The target is a DUF6318 domain-containing protein from Rothia, possibly just one domain of it.

Target sequence: MSENSELGLYYSWAYASAGISYAMKTGDDTYIKQSGMTEGDQKLFKSIALLEETREGKYWEESGNFVYRLESDRPEKKGEEYSWPYQLQMFHGDFYVRNGEVHEIPENTDGWGQTVYSTGTLKARYLDGAWQMEGFFEGIATDVVGKPFDK

Starting binder sequence: SNKKLGLVVQYLFRMAFMSKNKKKMKKFIVEFAKEIKKYPGLTLKEIIEKLNKKIDEKFSSDEDKEVKKELKEAVKDLVKRVKKNGVEYD

All structures and binding changes here are computed, not measured in the lab.

## Design 1

What's the verdict on changing the binder's serine 1 to alanine, valine 30 to proline, lysine 34 to valine and leucine 78 to phenylalanine?

Prediction: Very unfavourable, with much weaker binding and no reliable pose. In the starting binder, which remains the running best, Ser1 touches target Glu138 and Val30 rests on target Trp112. Proline may disrupt helix 2, though the simultaneous substitutions obscure the cause.

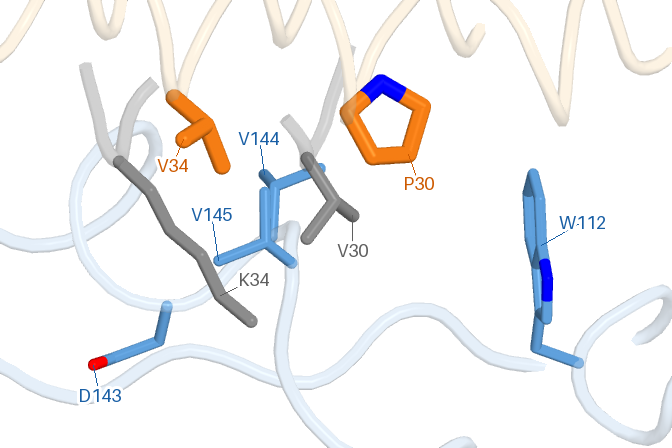
Valine 30 to proline and lysine 34 to valine, with old side chains gray, new ones orange and target residues, including Trp112 and Val144, blue. In every panel, a dashed line is a polar contact in that particular model; the text goes by what most predictions agree on, which may be fewer bonds.

## Design 2

If we swap lysine 3 to glutamine, arginine 14 to leucine and lysine 22 to alanine, does the binder hold on any differently?

Prediction: Yes, it loses hold badly, and its placement becomes uncertain. The original Lys3 forms salt bridges with target Asp41 and Glu134, Arg14 with target Glu61, and Lys22 hydrogen-bonds to the target's Pro106 backbone. Removing all three charges together may cost too much.

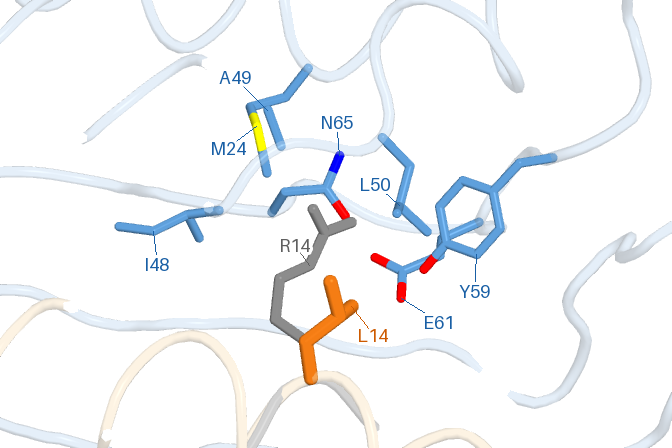
Arginine 14 to leucine, overlaid on the earlier pose near target Ile48, Tyr59 and Glu61.

## Design 3

Should I prioritize leucine 7 to tryptophan, methionine 18 to glutamate and lysine 20 to arginine?

Prediction: No, binding falls sharply, and no dependable complex emerges. In helix 1, Leu7 lies against target Leu44 and Ile48, where tryptophan may be too bulky. Met18 lies against target Tyr59, Tyr96 and Arg98, which glutamate would cover less well.

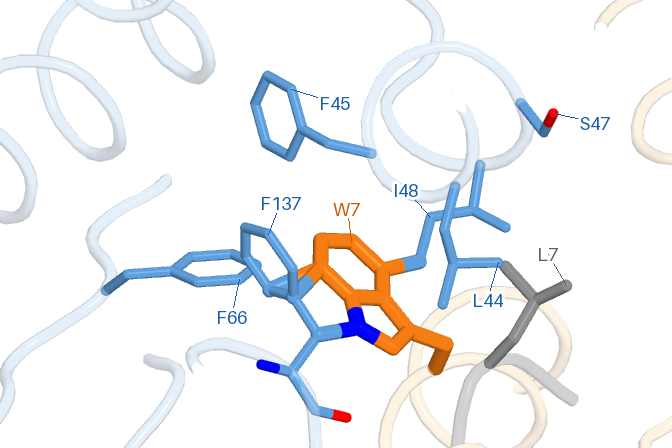
Leucine 7 to tryptophan beside target Leu44, Ile48 and Phe137.

## Design 4

True or false: serine 1 to aspartate, leucine 5 to proline, lysine 22 to tyrosine and arginine 81 to tyrosine would boost affinity.

Prediction: False; affinity drops steeply, leaving the pose unresolved. Aspartate may repel target Glu138, and proline may distort helix 1 where Leu5 meets target Ile140. Tyrosine also cannot reproduce Arg81's salt bridge to target Glu53.

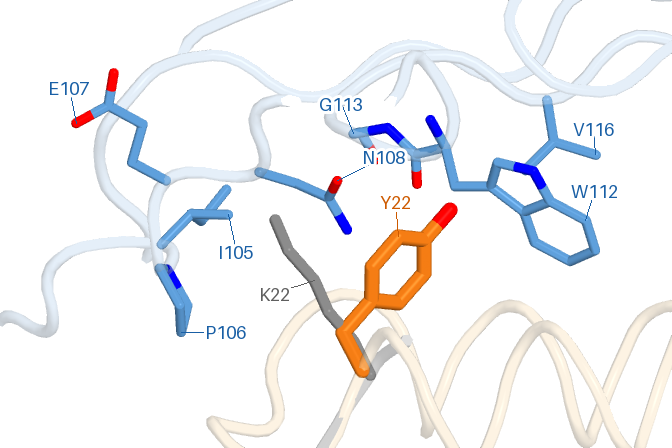
Lysine 22 to tyrosine, superimposed on the earlier pose near target Pro106 and Asn108.

## Design 5

Tell me if leucine 5 to phenylalanine, phenylalanine 13 to leucine and phenylalanine 17 to tyrosine compromise binding.

Prediction: Yes, severely. Phe5 still meets target Ile140, but Leu13 only grazes target Val116, which Phe13 pressed against. Tyr17 keeps target His92 and gains a hydrogen bond to the target's Gln114 backbone, while leaving Val116. Elsewhere, binder Gln10 loses target Phe137. Poorer hydrophobic packing may outweigh the new bond.

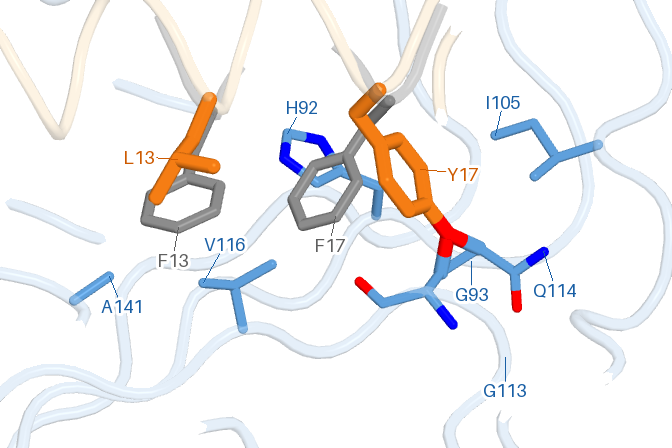
Phenylalanine 17 to tyrosine and phenylalanine 13 to leucine near target His92, Gln114 and Val116.

## Design 6

What's the verdict on leucine 7 to phenylalanine, lysine 22 to alanine and lysine 34 to tyrosine?

Prediction: Strongly unfavourable, without a credible bound structure. A ring at position 7 may again crowd target Leu44 and Ile48, and alanine forfeits Lys22's hydrogen bond. Lys34 has no consistent contact to lose.

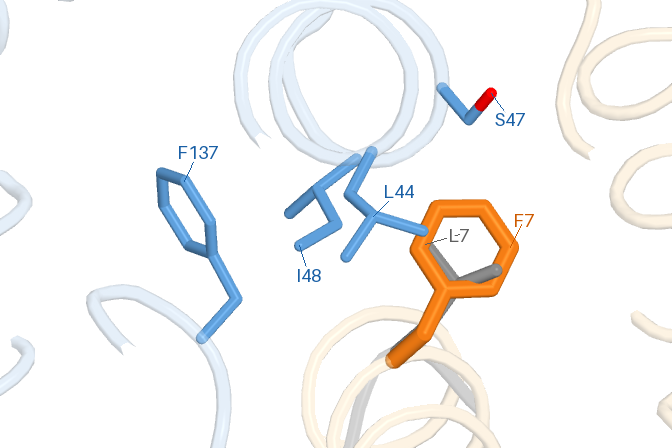
Leucine 7 to phenylalanine, placed on the earlier pose beside target Leu44 and Ile48.

## Design 7

With leucine 5 to arginine, leucine 7 to serine and phenylalanine 17 to asparagine, does the binder's grip change?

Prediction: Yes, it weakens greatly, and the pose is unreliable. Three hydrophobic side chains on helix 1 become polar, probably sacrificing their packing against target Ile140, Leu44, Ile48 and Val116.

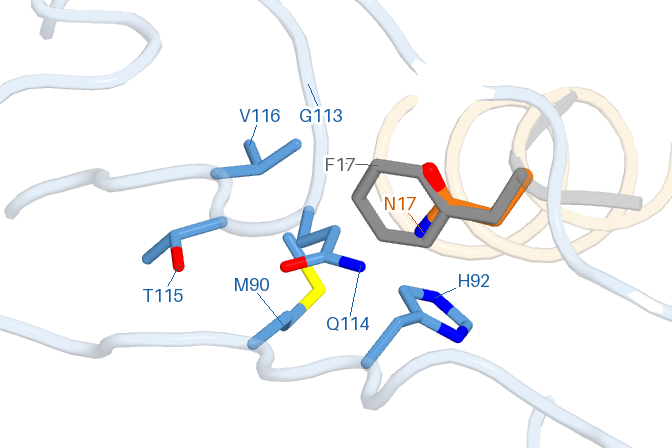
Phenylalanine 17 to asparagine, overlaid on the earlier pose near target Met90, His92 and Val116.

## Design 8

Should I prioritize valine 9 to phenylalanine, glutamine 10 to phenylalanine and asparagine 85 to aspartate?

Prediction: No, binding plunges, with no trustworthy placement. Val9 touches target Ile140, while Gln10 sits among target Ile48, Met90 and Phe137, so two rings may overfill the space. Aspartate could also disturb Asn85's hydrogen bond to target Ser47.

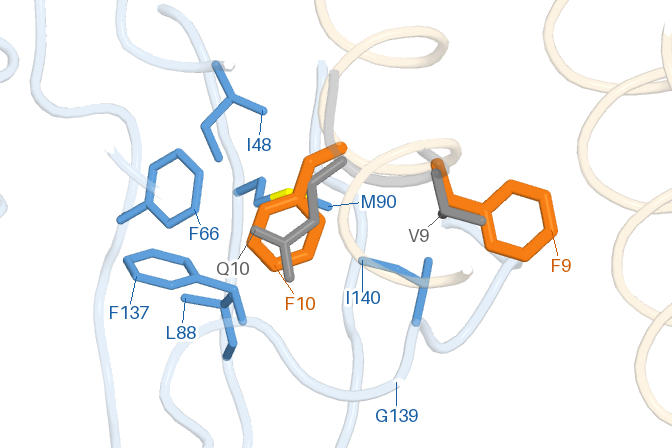
Glutamine 10 to phenylalanine and valine 9 to phenylalanine near target Met90, Phe137 and Ile140.

## Design 9

True or false: methionine 18 to arginine, lysine 20 to isoleucine and lysine 37 to methionine would raise affinity.

Prediction: False; affinity falls a long way, and the complex is uncertain. Both lysines only skim the target, making Met18 the likelier source. Arginine's broad tip may fit poorly beside target Tyr59, Tyr96 and Arg98.

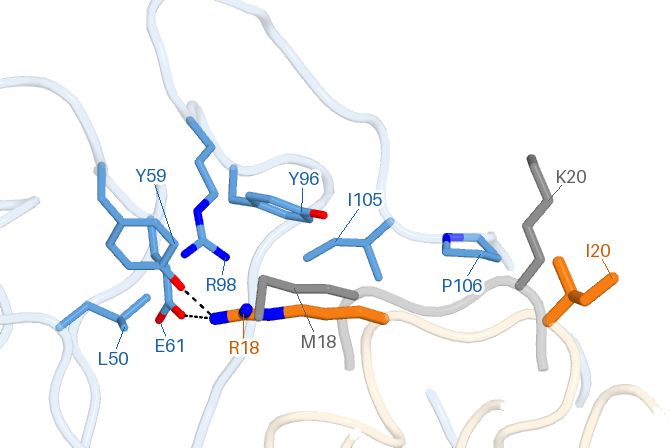
Methionine 18 to arginine and lysine 20 to isoleucine near target Tyr96, Arg98 and Pro106.

## Design 10

Tell me if tyrosine 11 to valine, arginine 14 to valine and asparagine 85 to glutamine compromise binding.

Prediction: Yes, heavily, with no convincing pose. Tyr11 and Arg14 both reach target Ile48, and Arg14 also hydrogen-bonds to target Tyr59. Valines may be too short here and are less suited to helices. The starting binder is still the running best.

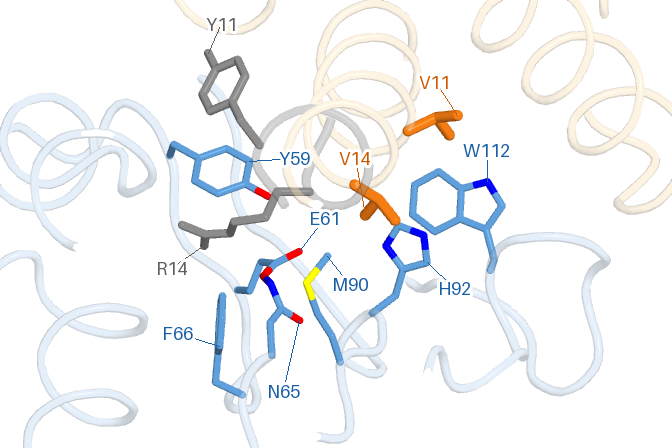
Arginine 14 to valine and tyrosine 11 to valine near target Tyr59, Glu61 and Phe66.

## Design 11

What's the verdict on glutamine 10 to isoleucine, phenylalanine 17 to tryptophan and lysine 26 to glycine?

Prediction: Favourable: binding improves, and all three carry forward into the new running best. Ile10 keeps glutamine's neighbours and adds target Phe66, plausibly suiting this hydrophobic pocket. Trp17 retains target His92, reaches Met90 and Phe91, and hydrogen-bonds to the target's Gly113 backbone. Gly26 gives up most of lysine's contact with target Trp112, so the gain probably comes from the other two.

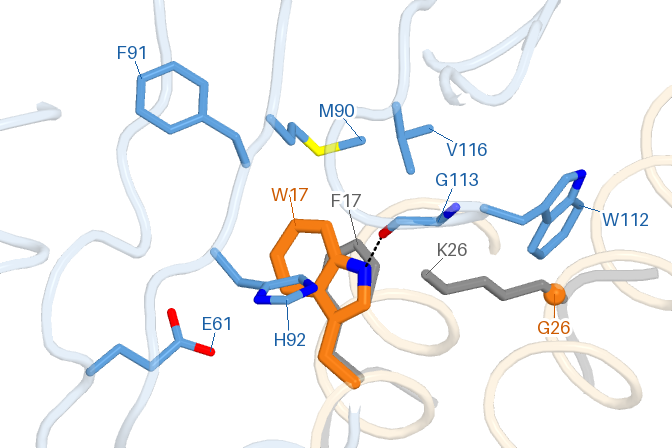
Phenylalanine 17 to tryptophan and lysine 26 to glycine near target His92, Trp112 and Gly113.

## Design 12

If we swap arginine 14 to methionine, glycine 26 to methionine, lysine 37 to glutamine and valine 82 to alanine, does the binder hold on differently?

Prediction: Yes, it holds on better and becomes the running best, with all four retained. Met26 restores packing on target Trp112 and touches Gly113. Met14 stays against target Met24 but loses arginine's hydrogen bonds and salt bridge, which are therefore dispensable in this setting. Gln37 and Ala82 make only faint contact, while binder Arg81 gains hydrogen bonds to the backbone of target Lys46, Ser47 and Ala49. The credit cannot be assigned to one substitution.

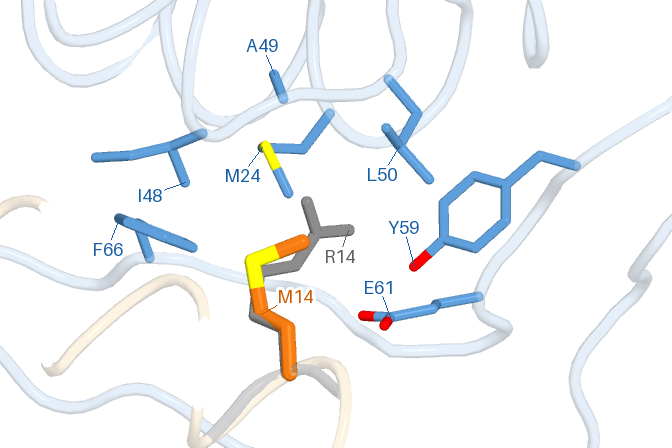
Arginine 14 to methionine near target Met24, Ile48 and Glu61.

## Design 13

Should I prioritize arginine 81 to lysine, alanine 82 to glycine and valine 87 to lysine?

Prediction: No, binding drops drastically, and no firm pose remains. Lysine probably cannot sustain Arg81's network with the target backbone and Glu53. Glycine may loosen helix 4, and Lys87 brings positive charge to where valine meets target Lys43 and Leu44.

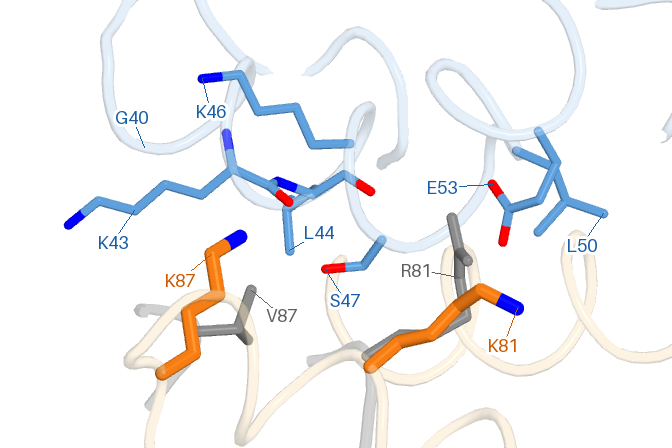
Arginine 81 to lysine and valine 87 to lysine, superimposed on the earlier pose near target Lys43, Ser47 and Glu53.

## Design 14

True or false: methionine 26 to leucine, lysine 34 to threonine and valine 87 to leucine would boost affinity.

Prediction: False; affinity stays about level, so the running best stands. Leu26 still covers target Trp112 and Gly113, and Leu87 still meets target Lys43 and Leu44. Thr34 loses only a glancing contact with target Thr142. Similar hydrophobic side chains seem interchangeable at positions 26 and 87.

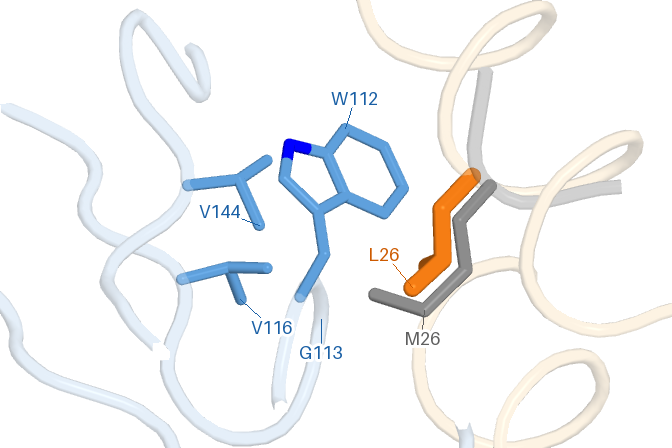
Methionine 26 to leucine beside target Trp112 and Gly113.

## Design 15

Tell me if methionine 15 to phenylalanine, lysine 20 to methionine, glutamine 37 to histidine and alanine 82 to proline compromise binding.

Prediction: Yes, profoundly, and the placement is doubtful. All four original residues merely brush the target, so contacts explain little. Proline may bend helix 4 next to binder Arg81.

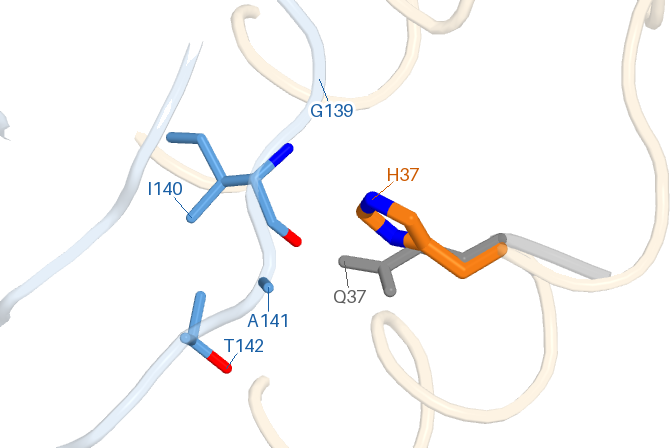
Glutamine 37 to histidine, placed on the earlier pose near target Ile140 and Thr142.

## Design 16

What's the verdict on leucine 7 to methionine, phenylalanine 13 to isoleucine and methionine 18 to lysine?

Prediction: Favourable: binding strengthens, and all three join the running best. Flexible Met7 keeps target Leu44 and Ile48 and adds Ser47. Ile13 holds target Val116 but releases Val144. Lys18 loses target Arg98 and a backbone hydrogen bond to Tyr96, yet lies along both target tyrosines and hydrogen-bonds to Tyr59. Its slender chain may fit where arginine and glutamate might not, though none is tested alone.

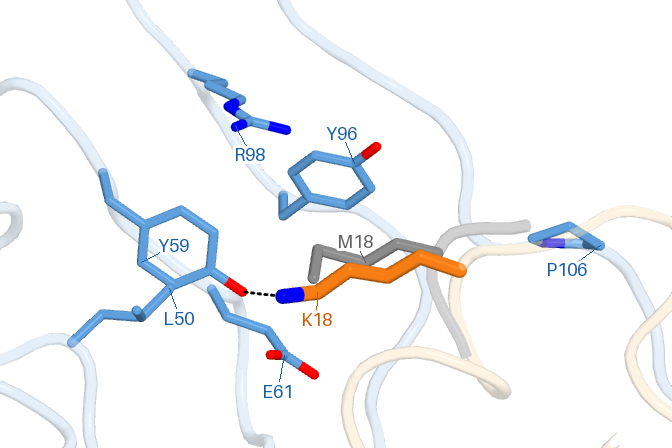
Methionine 18 to lysine near target Tyr59, Tyr96 and Arg98.

## Design 17

If we swap methionine 7 to histidine, isoleucine 13 to threonine and valine 87 to aspartate, does the binder hold on differently?

Prediction: Yes, it holds far more weakly, with no dependable pose. Each substitution makes a hydrophobic contact more polar, probably weakening packing on target Leu44, Ile48 and Val116.

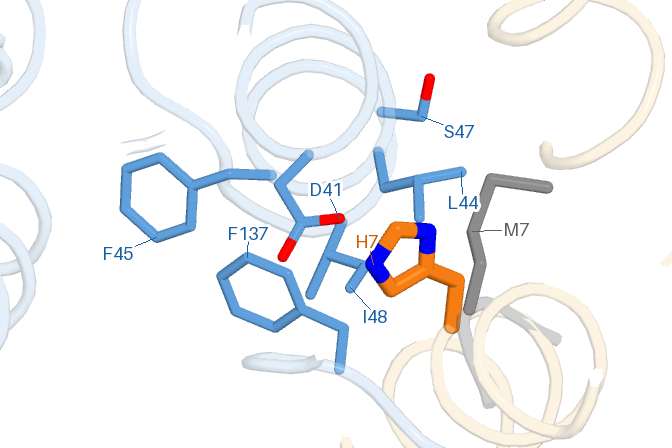
Methionine 7 to histidine, overlaid on the earlier pose beside target Leu44, Ser47 and Ile48.

## What the predictions favor

Design 16 is the overall best, with a confidently modelled interface and much stronger predicted binding than the start.

Final binder sequence: SNKKLGMVVIYLIMMAWKSKNKKKMMKFIVEFAKEIQKYPGLTLKEIIEKLNKKIDEKFSSDEDKEVKKELKEAVKDLVKRAKKNGVEYD

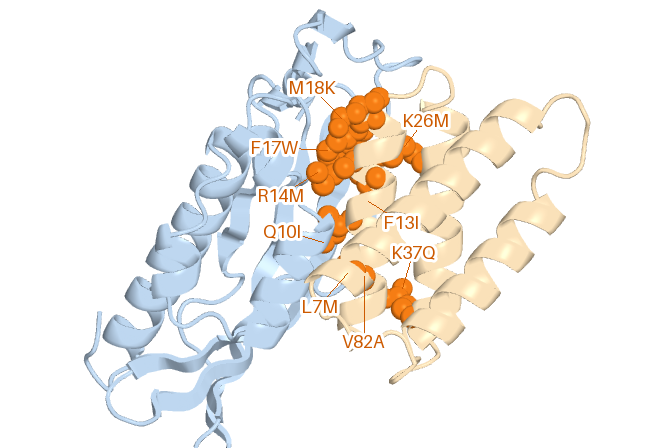
The whole final complex, with the target pale blue, the binder pale orange and side chains that differ from the start as orange spheres.

The predictions favor a largely hydrophobic face on binder helix 1. Met7, Ile10, Tyr11 and Met14 surround target Ile48, with Ile10 and Met14 also reaching target Phe66. Ile13 covers target Val116, and Trp17 combines packing on target Met90, Phe91 and His92 with a backbone hydrogen bond. On helix 2, methionine or leucine at position 26 suits target Trp112, while valine or leucine at loop position 87 suits target Leu44.

Around this core, they favor long, positively charged binder side chains: Lys3 for target Asp41 and Glu134, Lys18 for Tyr59, Lys22 for His92, Pro106 and Asn108, Lys23 for Asp110, Arg81 for Glu53 and the backbone around Ser47, and Lys84 for Glu52.

They argue against helical prolines, rings at binder positions 7 and 10, polar replacements at 7, 13 and 87, and giving up Lys22 or Arg81. Because substitutions always come in groups, each individual preference remains an inference.